# Nanobody variants against the UPF0102 protein CA_C1763

The starting design is a 118-residue nanobody modelled against the UPF0102 protein CA_C1763 from Clostridium acetobutylicum. Every structure and effect described here comes from computer prediction, not measurement.

Target sequence: MHRLNKKAGDYGEKAAEIYLKKSGYTILNRNFRCFLGEVDIIAKNKDYITFVEVKSRWSDTYGLPCEAVNYRKKLKIYRTAKYYIASKSLINYNFRFDVIEVILNHQNDSYDLKFIENAFQI

Starting binder sequence: ELQLVESGGGLVQAGGSLTVSCAASGRSISNYVLLWSRQAPGKERELVAVIFNTGDTEYADTVKGRFTISRDNAKNTLYLQMNSLKPEDTAMYYCAANSVDDPDDAYWGQGTQVTVSG

This is the structural model for those sequences.
Amino acid sequence: MHRLNKKAGDYGEKAAEIYLKKSGYTILNRNFRCFLGEVDIIAKNKDYITFVEVKSRWSDTYGLPCEAVNYRKKLKIYRTAKYYIASKSLINYNFRFDVIEVILNHQNDSYDLKFIENAFQI
Amino acid sequence: ELQLVESGGGLVQAGGSLTVSCAASGRSISNYVLLWSRQAPGKERELVAVIFNTGDTEYADTVKGRFTISRDNAKNTLYLQMNSLKPEDTAMYYCAANSVDDPDDAYWGQGTQVTVSG
Repeated sequence: MHRLNKKAGDYGEKAAEIYLKKSGYTILNRNFRCFLGEVDIIAKNKDYITFVEVKSRWSDTYGLPCEAVNYRKKLKIYRTAKYYIASKSLINYNFRFDVIEVILNHQNDSYDLKFIENAFQI
Repeated sequence: ELQLVESGGGLVQAGGSLTVSCAASGRSISNYVLLWSRQAPGKERELVAVIFNTGDTEYADTVKGRFTISRDNAKNTLYLQMNSLKPEDTAMYYCAANSVDDPDDAYWGQGTQVTVSG
């Protein structure tokens, strides 16, 4: 489980990035970290900046429920976002927290993707 | 390099107050986001409070309204004022600093013990 989830995470983040670019987003950062936490993708579209959590798994684990982003994780993402906003002086943008779910297929490198805009608020 | 040294910990009665300090040396803290965290025996380290280089603050729900984080950039010092202390606040308190210019530029202190009796 753990090793498969790490591997899926790497591929899922790539798929999410491709999807966001094709959807008109500009990628500002990947895997941004500070001492408050981590955000998988930071992207911009028009006057919005979104902090994206990517949740991914292999299709052979299909049928297992994706874990919801728990409260502790939401707080870490929120605080990391505040750090990013402060460090880049981004006070004039609207901010959003999104989730991308990715189900990857081992055999054909295909994936199913759900983009869940405004998935949570703090 | 930035060095952080906490002080001011000690034994205090429940309902009492205490201020812990974090003295920084080697560099100015003005371009750093600063935090206090704590760790009680047998528990995970948890965030207590953050003060950003902009002056904005964030608090853990468990301390909001009782604790106040502040910084004095001229004295290169971070503070945590703790009021209405409870036995649950007993922990080793750590300060940390993370550069706004480089998130990999982060430092932690060695901690100061706060013990709340009663």

Residues are numbered sequentially along each chain, not by an antibody scheme. The binder gathers Val33 and Leu35 of CDR1 and Ala96 and Asn98 of CDR3 around Phe35, in a target loop. Its CDR2 meets target Leu36 and a helical surface bearing target Arg79, Lys82 and Tyr83, while CDR3 spans from target Phe32 and Cys34, on a strand, to target Ser87. In the binder's framework, Leu47 lies against target Arg79, Glu44 forms a salt bridge with target Arg72, and Asp61 hydrogen-bonds to target Tyr71.

Every edit is to the binder. Each mutant is made from, and compared with, the best design so far, called the baseline.

Mutant 1. Asn53→Asp/Ala96→Glu introduces two acids, where Asn53 in CDR2 grazes target Ala86 and Ala96 sits against target Phe35. The predicted effect on binding is strongly unfavorable. The mutant has no reliable placement on the target, and the baseline stays. Burying a larger, charged side chain beside a phenyl ring is a plausible cause, though neither edit is tested alone.

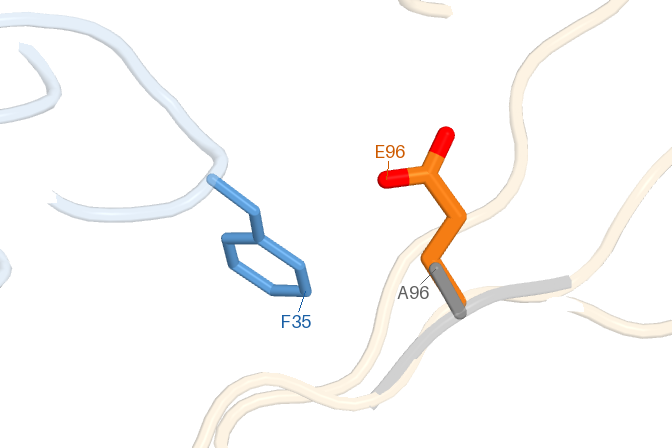
Ala96→Glu overlaid on the baseline pose near target Phe35, with the old side chain gray, the new one orange and the target blue. In every panel, a dashed line is a polar contact in that particular model; a bond that most other predictions lack is treated as absent in the text.

Mutant 2. Val100→Leu/Pro103→Ala alters CDR3, where Val100 touches target Ser87 and Pro103 rests on target Phe32 and Cys34. The pair is predicted to strengthen binding and becomes the baseline. Leu100 reaches target Tyr83 and Ala86 as well as Ser87, and Ala103 keeps the strand contacts while adding target Tyr83. Binder Phe52 loses touch with target Leu36. Fuller nonpolar coverage of the helix probably outweighs that loss, but the credit cannot be divided between the edits.

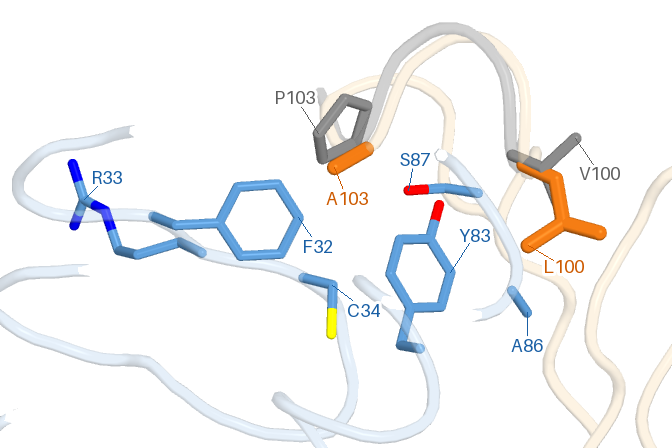
Val100→Leu/Pro103→Ala with target Phe32, Cys34, Tyr83, Ala86 and Ser87.

Mutant 3. Asn98→Tyr/Ala103→Tyr puts two rings into CDR3. Asn98 hydrogen-bonds to the backbone of target Phe35 and lies against target Phe35 and Tyr83, while Ala103 touches target Phe32, Cys34 and Tyr83. If you make these edits, predicted binding drops sharply. No convincing complex forms, and the pair is set aside. Either ring may be too large for its space, and the asparagine's hydrogen-bonding amide is gone.

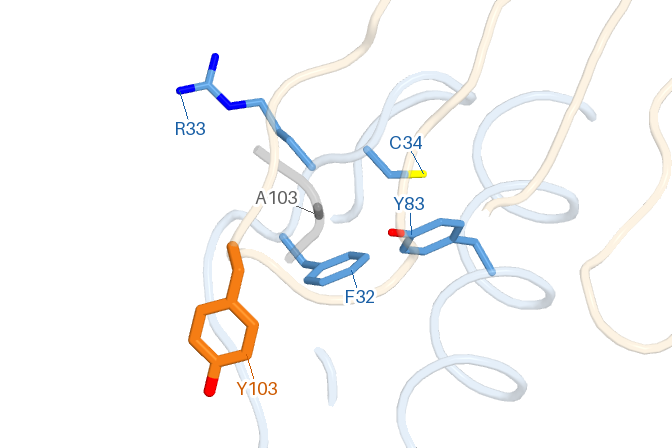
Ala103→Tyr overlaid on the baseline pose, with target Phe32, Arg33, Cys34 and Tyr83.

Mutant 4. Ala97→Thr/Leu100→His changes a CDR3 alanine that brushes target Phe35 and the leucine covering target Tyr83, Ala86 and Ser87. Bearing these edits, the binder is expected to bind much less strongly. Its position becomes uncertain, and the baseline holds. Polar histidine may replace leucine's packing poorly, or branched threonine may disturb the base of the loop.

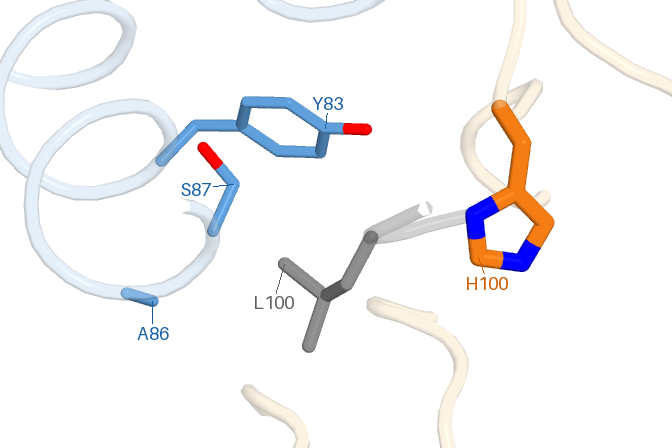
Leu100→His overlaid on the baseline pose, with target Tyr83, Ala86 and Ser87.

Mutant 5. Asn98→Asp changes only the amide that bonds to the backbone of target Phe35 and sits beside target Tyr83. What this does to modelled binding is weaken it greatly. No dependable pose remains, so Asn98 stays. Because the two residues are nearly the same size, chemistry is the likely reason: aspartate cannot donate a hydrogen bond, and it brings a charge between two aromatic rings.

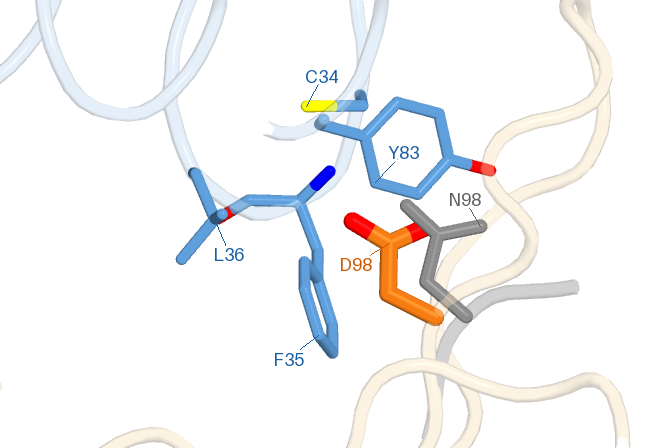
Asn98→Asp overlaid on the baseline pose, with target Cys34, Phe35, Leu36 and Tyr83.

Mutant 6. Asp102→Ile replaces a CDR3 acid that only skims target Tyr83. With this edit, affinity is predicted to fall steeply. The binder cannot be placed with confidence, and the edit is dropped. The contacts do not explain this; perhaps the aspartate helps hold CDR3 in shape.

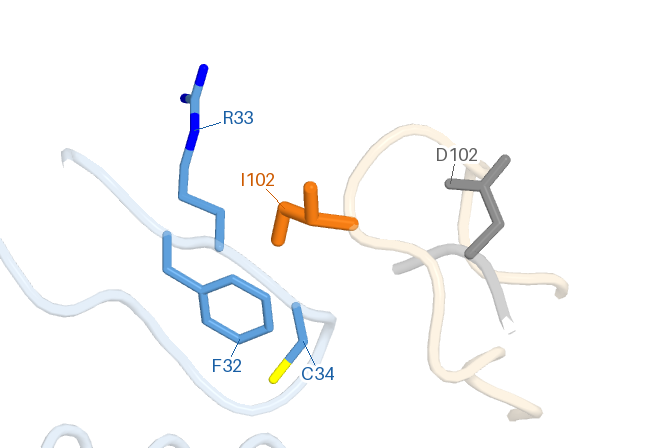
Asp102→Ile overlaid on the baseline pose, with target Phe32, Arg33 and Cys34.

Mutant 7. Val33→Ile adds one carbon to a CDR1 side chain lying against target Phe35 and Tyr83. The computed effect on binding is strongly unfavorable. No trustworthy arrangement emerges, and valine is retained. Both residues are nonpolar and branched, which suggests that room beside the two target rings is limited.

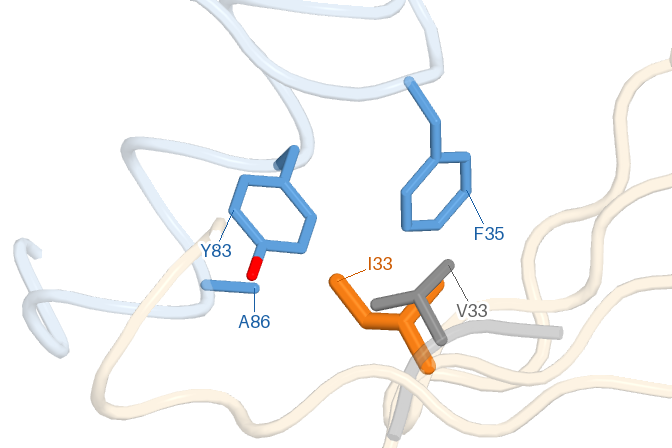
Val33→Ile with target Phe35, Tyr83 and Ala86.

Mutant 8. Glu58→Tyr replaces a CDR2 acid that, in this baseline, forms salt bridges with target Arg79 and Lys82. It also hydrogen-bonds to target Tyr78 and leans on that ring and the lysine. The edit is predicted to weaken binding severely. The mutant finds no settled pose and is not kept. A bulky, neutral ring probably cannot stand in for a carboxylate facing two positive charges.

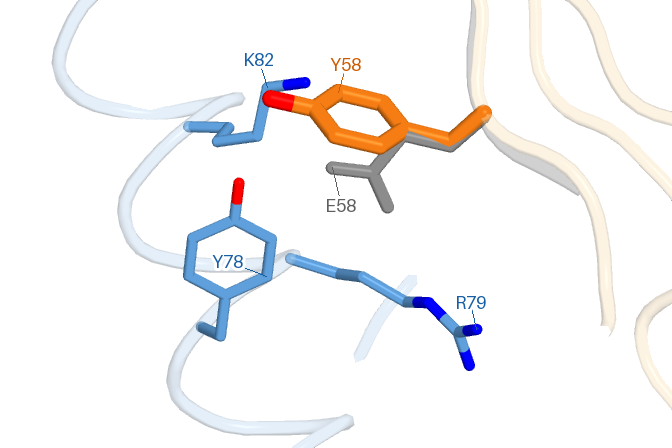
Glu58→Tyr overlaid on the baseline pose, with target Tyr78, Arg79 and Lys82.

Mutant 9. Phe52→Glu/Ser99→His changes a CDR2 ring resting on target Lys82 and a CDR3 serine whose backbone hydrogen-bonds to target Tyr83. If you make both edits, expected binding goes far down. The complex is no longer well defined, and the baseline stands. An acid near lysine might seem attractive, but the ring's packing may matter more. Histidine could also shift the CDR3 backbone.

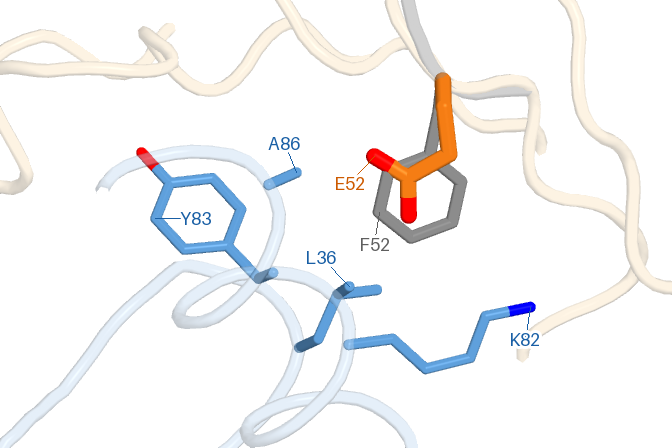
Phe52→Glu overlaid on the baseline pose, with target Leu36, Lys82, Tyr83 and Ala86.

Mutant 10. Phe52→Tyr/Asp56→Gln edits two CDR2 neighbors of target Lys82: Phe52 lies against it, and Asp56 forms a salt bridge with it. Bearing this pair, the binder is predicted to bind about as strongly as before, so the baseline is unchanged. Tyr52 touches target Lys82, Tyr83 and Ala86, while Gln56 hardly reaches the lysine. Binder Leu47 gains contact with target Leu36, and binder Asn98 gains a hydrogen bond to target Tyr83. These additions may offset the lost salt bridge.

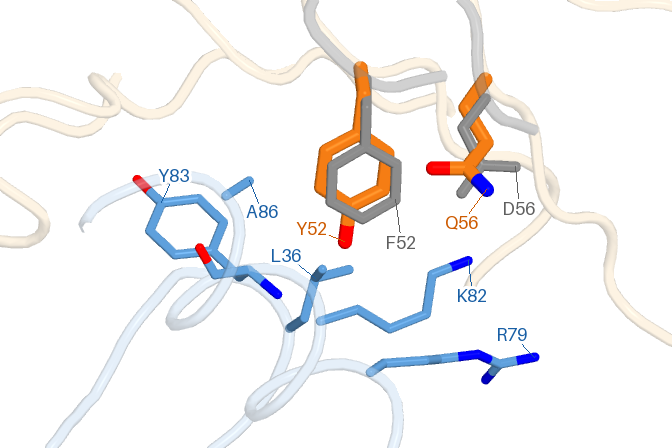
Phe52→Tyr/Asp56→Gln with target Leu36, Arg79, Lys82, Tyr83 and Ala86.

Mutant 11. Ala106→Val enlarges a CDR3 residue that has no consistent contact with the target. What the edit does to predicted binding is strengthen it, and Val106 joins the baseline. The valine now reaches target Phe35. Its two extra methyl groups probably extend the nonpolar pocket around that ring, filling space that alanine leaves open.

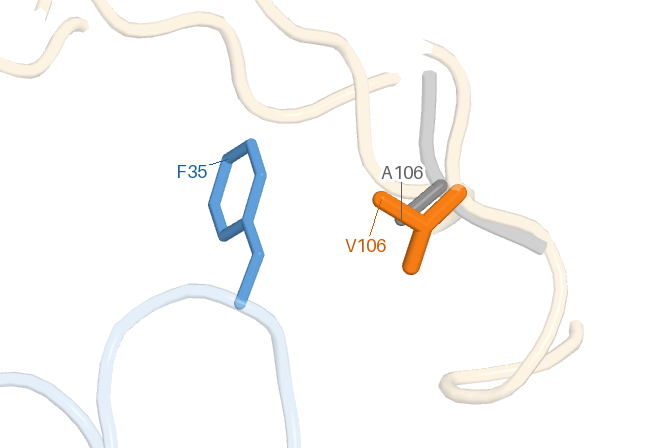
Ala106→Val with target Phe35.

Mutant 12. Phe52→Val/Leu100→His alters two contacts with the helix: Phe52 now touches target Lys82 and Tyr83, and Leu100 covers target Tyr83, Ala86 and Ser87. With these edits, affinity is expected to decrease greatly. No reliable pose results, and neither edit is kept. Both plausibly reduce nonpolar coverage of the helix. His100 also appears in mutant 4, which casts suspicion on it, but in both cases it has a partner.

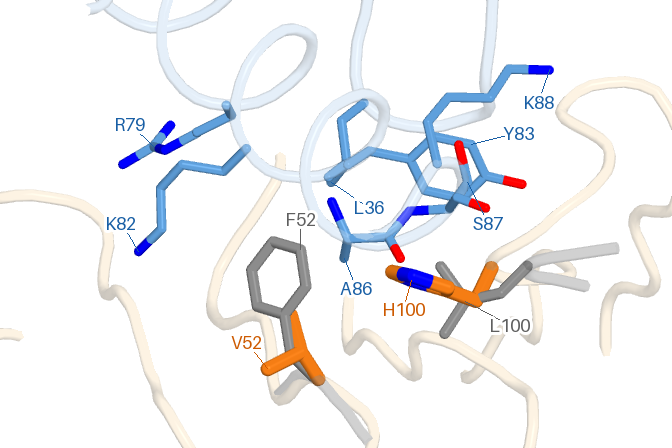
Phe52→Val/Leu100→His overlaid on the baseline pose, with target Lys82, Tyr83, Ala86 and Ser87.

Mutant 13. Glu58→Pro/Tyr59→Glu moves an acid one place along CDR2. Glu58 pairs with target Arg79 and Lys82, and the backbone of Tyr59 hydrogen-bonds to that arginine. The predicted effect on binding is highly unfavorable. The binder's placement is unresolved, and the baseline remains. Proline removes the salt-bridging group and may distort the neighboring backbone, for which the relocated acid apparently cannot compensate.

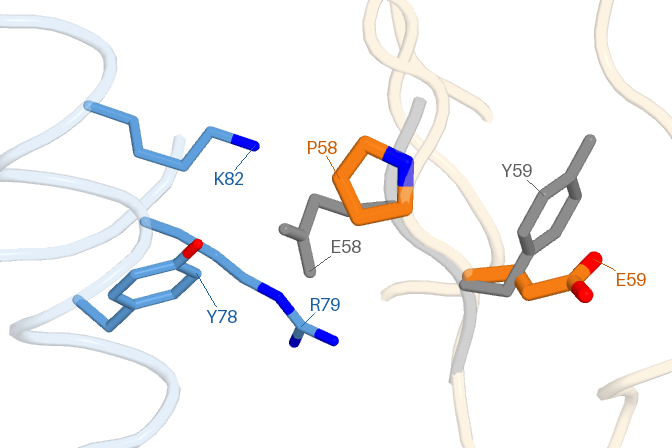
Glu58→Pro/Tyr59→Glu overlaid on the baseline pose, with target Tyr78, Arg79 and Lys82.

Mutant 14. Ala97→Thr/Ala103→Leu enlarges two alanines, the first grazing target Phe35 and the second touching target Phe32, Cys34 and Tyr83. The pair greatly weakens modelled binding. It yields no credible complex and is discarded. Together with mutant 3, this suggests little room at binder position 103, although Thr97, shared with mutant 4, could equally be responsible.

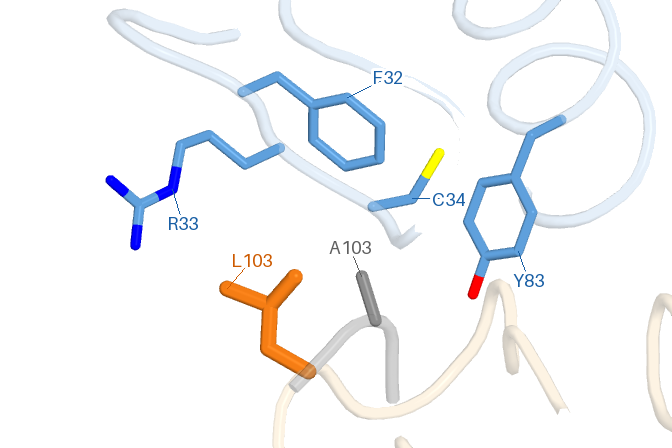
Ala103→Leu overlaid on the baseline pose, with target Phe32, Arg33, Cys34 and Tyr83.

Mutant 15. Val33→Ile returns, now on the baseline carrying Val106, where Val33 still touches target Phe35 and Tyr83. If you make the edit here, predicted binding goes down, though less steeply than in mutant 7. Isoleucine contacts the same two rings and gains no new partner, so its extra bulk may simply crowd them. Valine again stays.

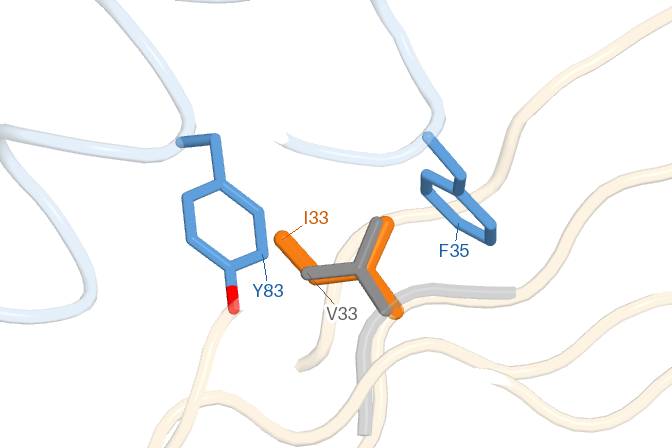
Val33→Ile with target Phe35 and Tyr83.

Mutant 16. Tyr32→Phe/Glu58→Asp removes a hydroxyl from a CDR1 residue with no lasting target contact and shortens the acid paired with target Arg79 and Lys82. Bearing both edits, the binder is predicted to bind more strongly, and it becomes the baseline. Binder Phe32 still makes no steady contact, and Asp58 keeps only the bridge to target Arg79. The contacts therefore do not explain the gain. The shorter acid may pair with less loss of flexibility, or the CDR1 edit may act indirectly.

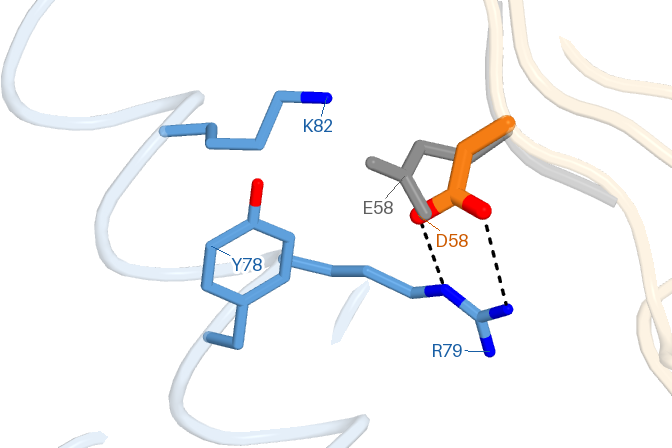
Glu58→Asp with target Tyr78, Arg79 and Lys82.

Mutant 17. Leu35→Gly/Phe52→Trp removes a side chain touching target Phe35 and enlarges the ring lying on target Lys82 and Tyr83. What the pair does to computed binding is weaken it drastically. There is no clear bound arrangement, and the baseline holds. Tryptophan may be too large for its place on the helix, glycine may leave a cavity beside the target loop, or both.

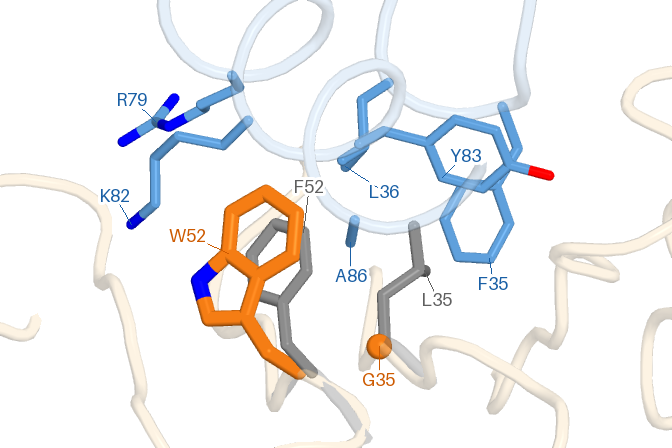
Leu35→Gly/Phe52→Trp overlaid on the baseline pose, with target Phe35, Leu36, Lys82 and Tyr83.

Mutant 18. Leu35→Gly/Val106→Glu changes two residues that both lie against target Phe35. With these edits, affinity is predicted to stay about the same, and the baseline is kept. Gly35 scarcely meets the ring, but Glu106 touches target Cys34 and Phe35 and hydrogen-bonds to the latter's backbone. Binder Leu47 and Val50 also gain contact with target Phe35, and Leu47 with target Leu36, while binder Asn98 loses its hydrogen bond to target Tyr83. This repacking seems to make up for the missing leucine.

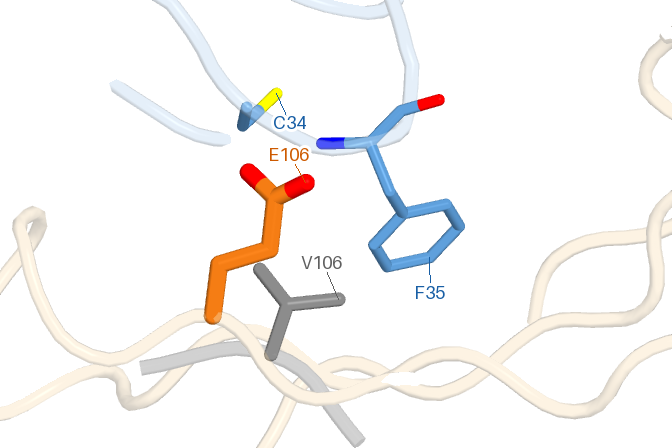
Val106→Glu with target Cys34 and Phe35.

Mutant 19. Thr57→Ala/Asn98→His changes a CDR2 threonine that brushes target Lys82 and the asparagine that hydrogen-bonds to both target Tyr83 and the backbone of target Phe35. The predicted effect on binding is strongly unfavorable, and the pair is not kept. Ala57 still brushes the lysine, while His98 touches only target Phe35 and makes neither bond. Binder Phe52 gains target Leu36, but binder Leu47, Val50 and Ala96 lose target Arg79, Leu36 and Phe35, respectively. Losing the amide is the likelier cause, in line with mutant 5.

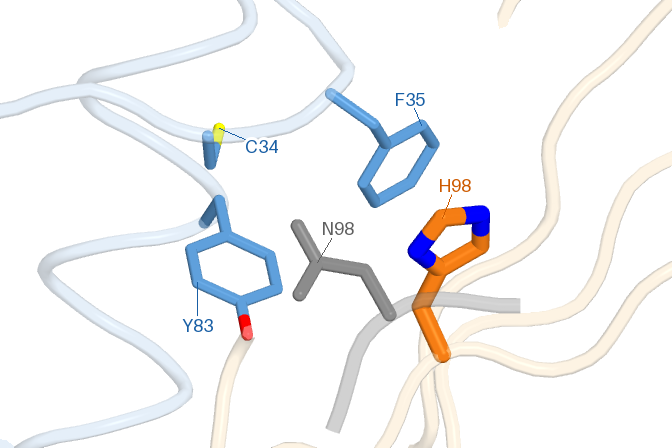
Asn98→His with target Cys34, Phe35 and Tyr83.

The best design overall is mutant 16, which differs from the start by Tyr32→Phe/Glu58→Asp/Val100→Leu/Pro103→Ala/Ala106→Val. Its predicted binding is far better than the starting design's, and its interface is modelled with confidence.

Final binder sequence: ELQLVESGGGLVQAGGSLTVSCAASGRSISNFVLLWSRQAPGKERELVAVIFNTGDTDYADTVKGRFTISRDNAKNTLYLQMNSLKPEDTAMYYCAANSLDDADDVYWGQGTQVTVSG

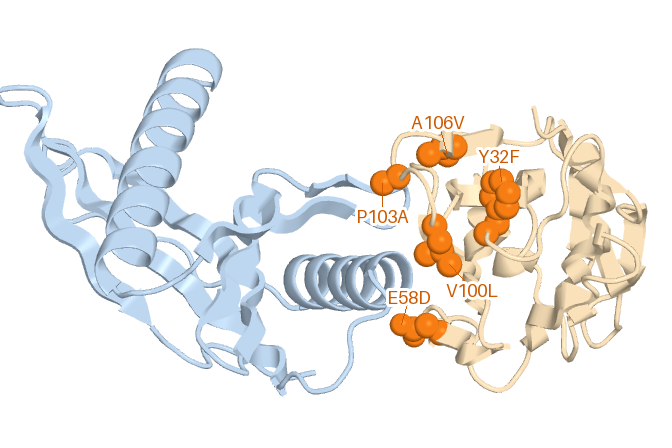
The whole final complex, with the target pale blue, the binder pale orange and the side chains that differ from the start as orange spheres.

For this target, the predictions favor a close, mostly nonpolar fit around its Phe35 and Tyr83. Binder Asn98 sits at the center, touching both and supplying hydrogen bonds from a small, neutral amide; every mutant that replaces it fares far worse. Around it, the binder does better with valine than isoleucine at 33, and with valine than alanine at 106. Binder Leu35 and Ala96 also line the pocket, though the leucine can be given up when Glu106 accompanies the change.

Along the target helix, the predictions favor binder Leu100 and a ring the size of phenylalanine or tyrosine at 52, with a small alanine at 103 between helix and strand. These preferences rest on paired edits and are less certain. Facing target Arg79, they favor an acid at binder position 58, beside the backbone hydrogen bond from Tyr59. The bridge from binder Asp56 to target Lys82 appears more negotiable.

The binder changes to avoid, on these predictions, are replacing Asn98, removing the acid at 58, adding bulk at 33 and probably at 96 or 103, and putting a nonpolar residue like isoleucine in place of Asp102, however little that residue touches the target.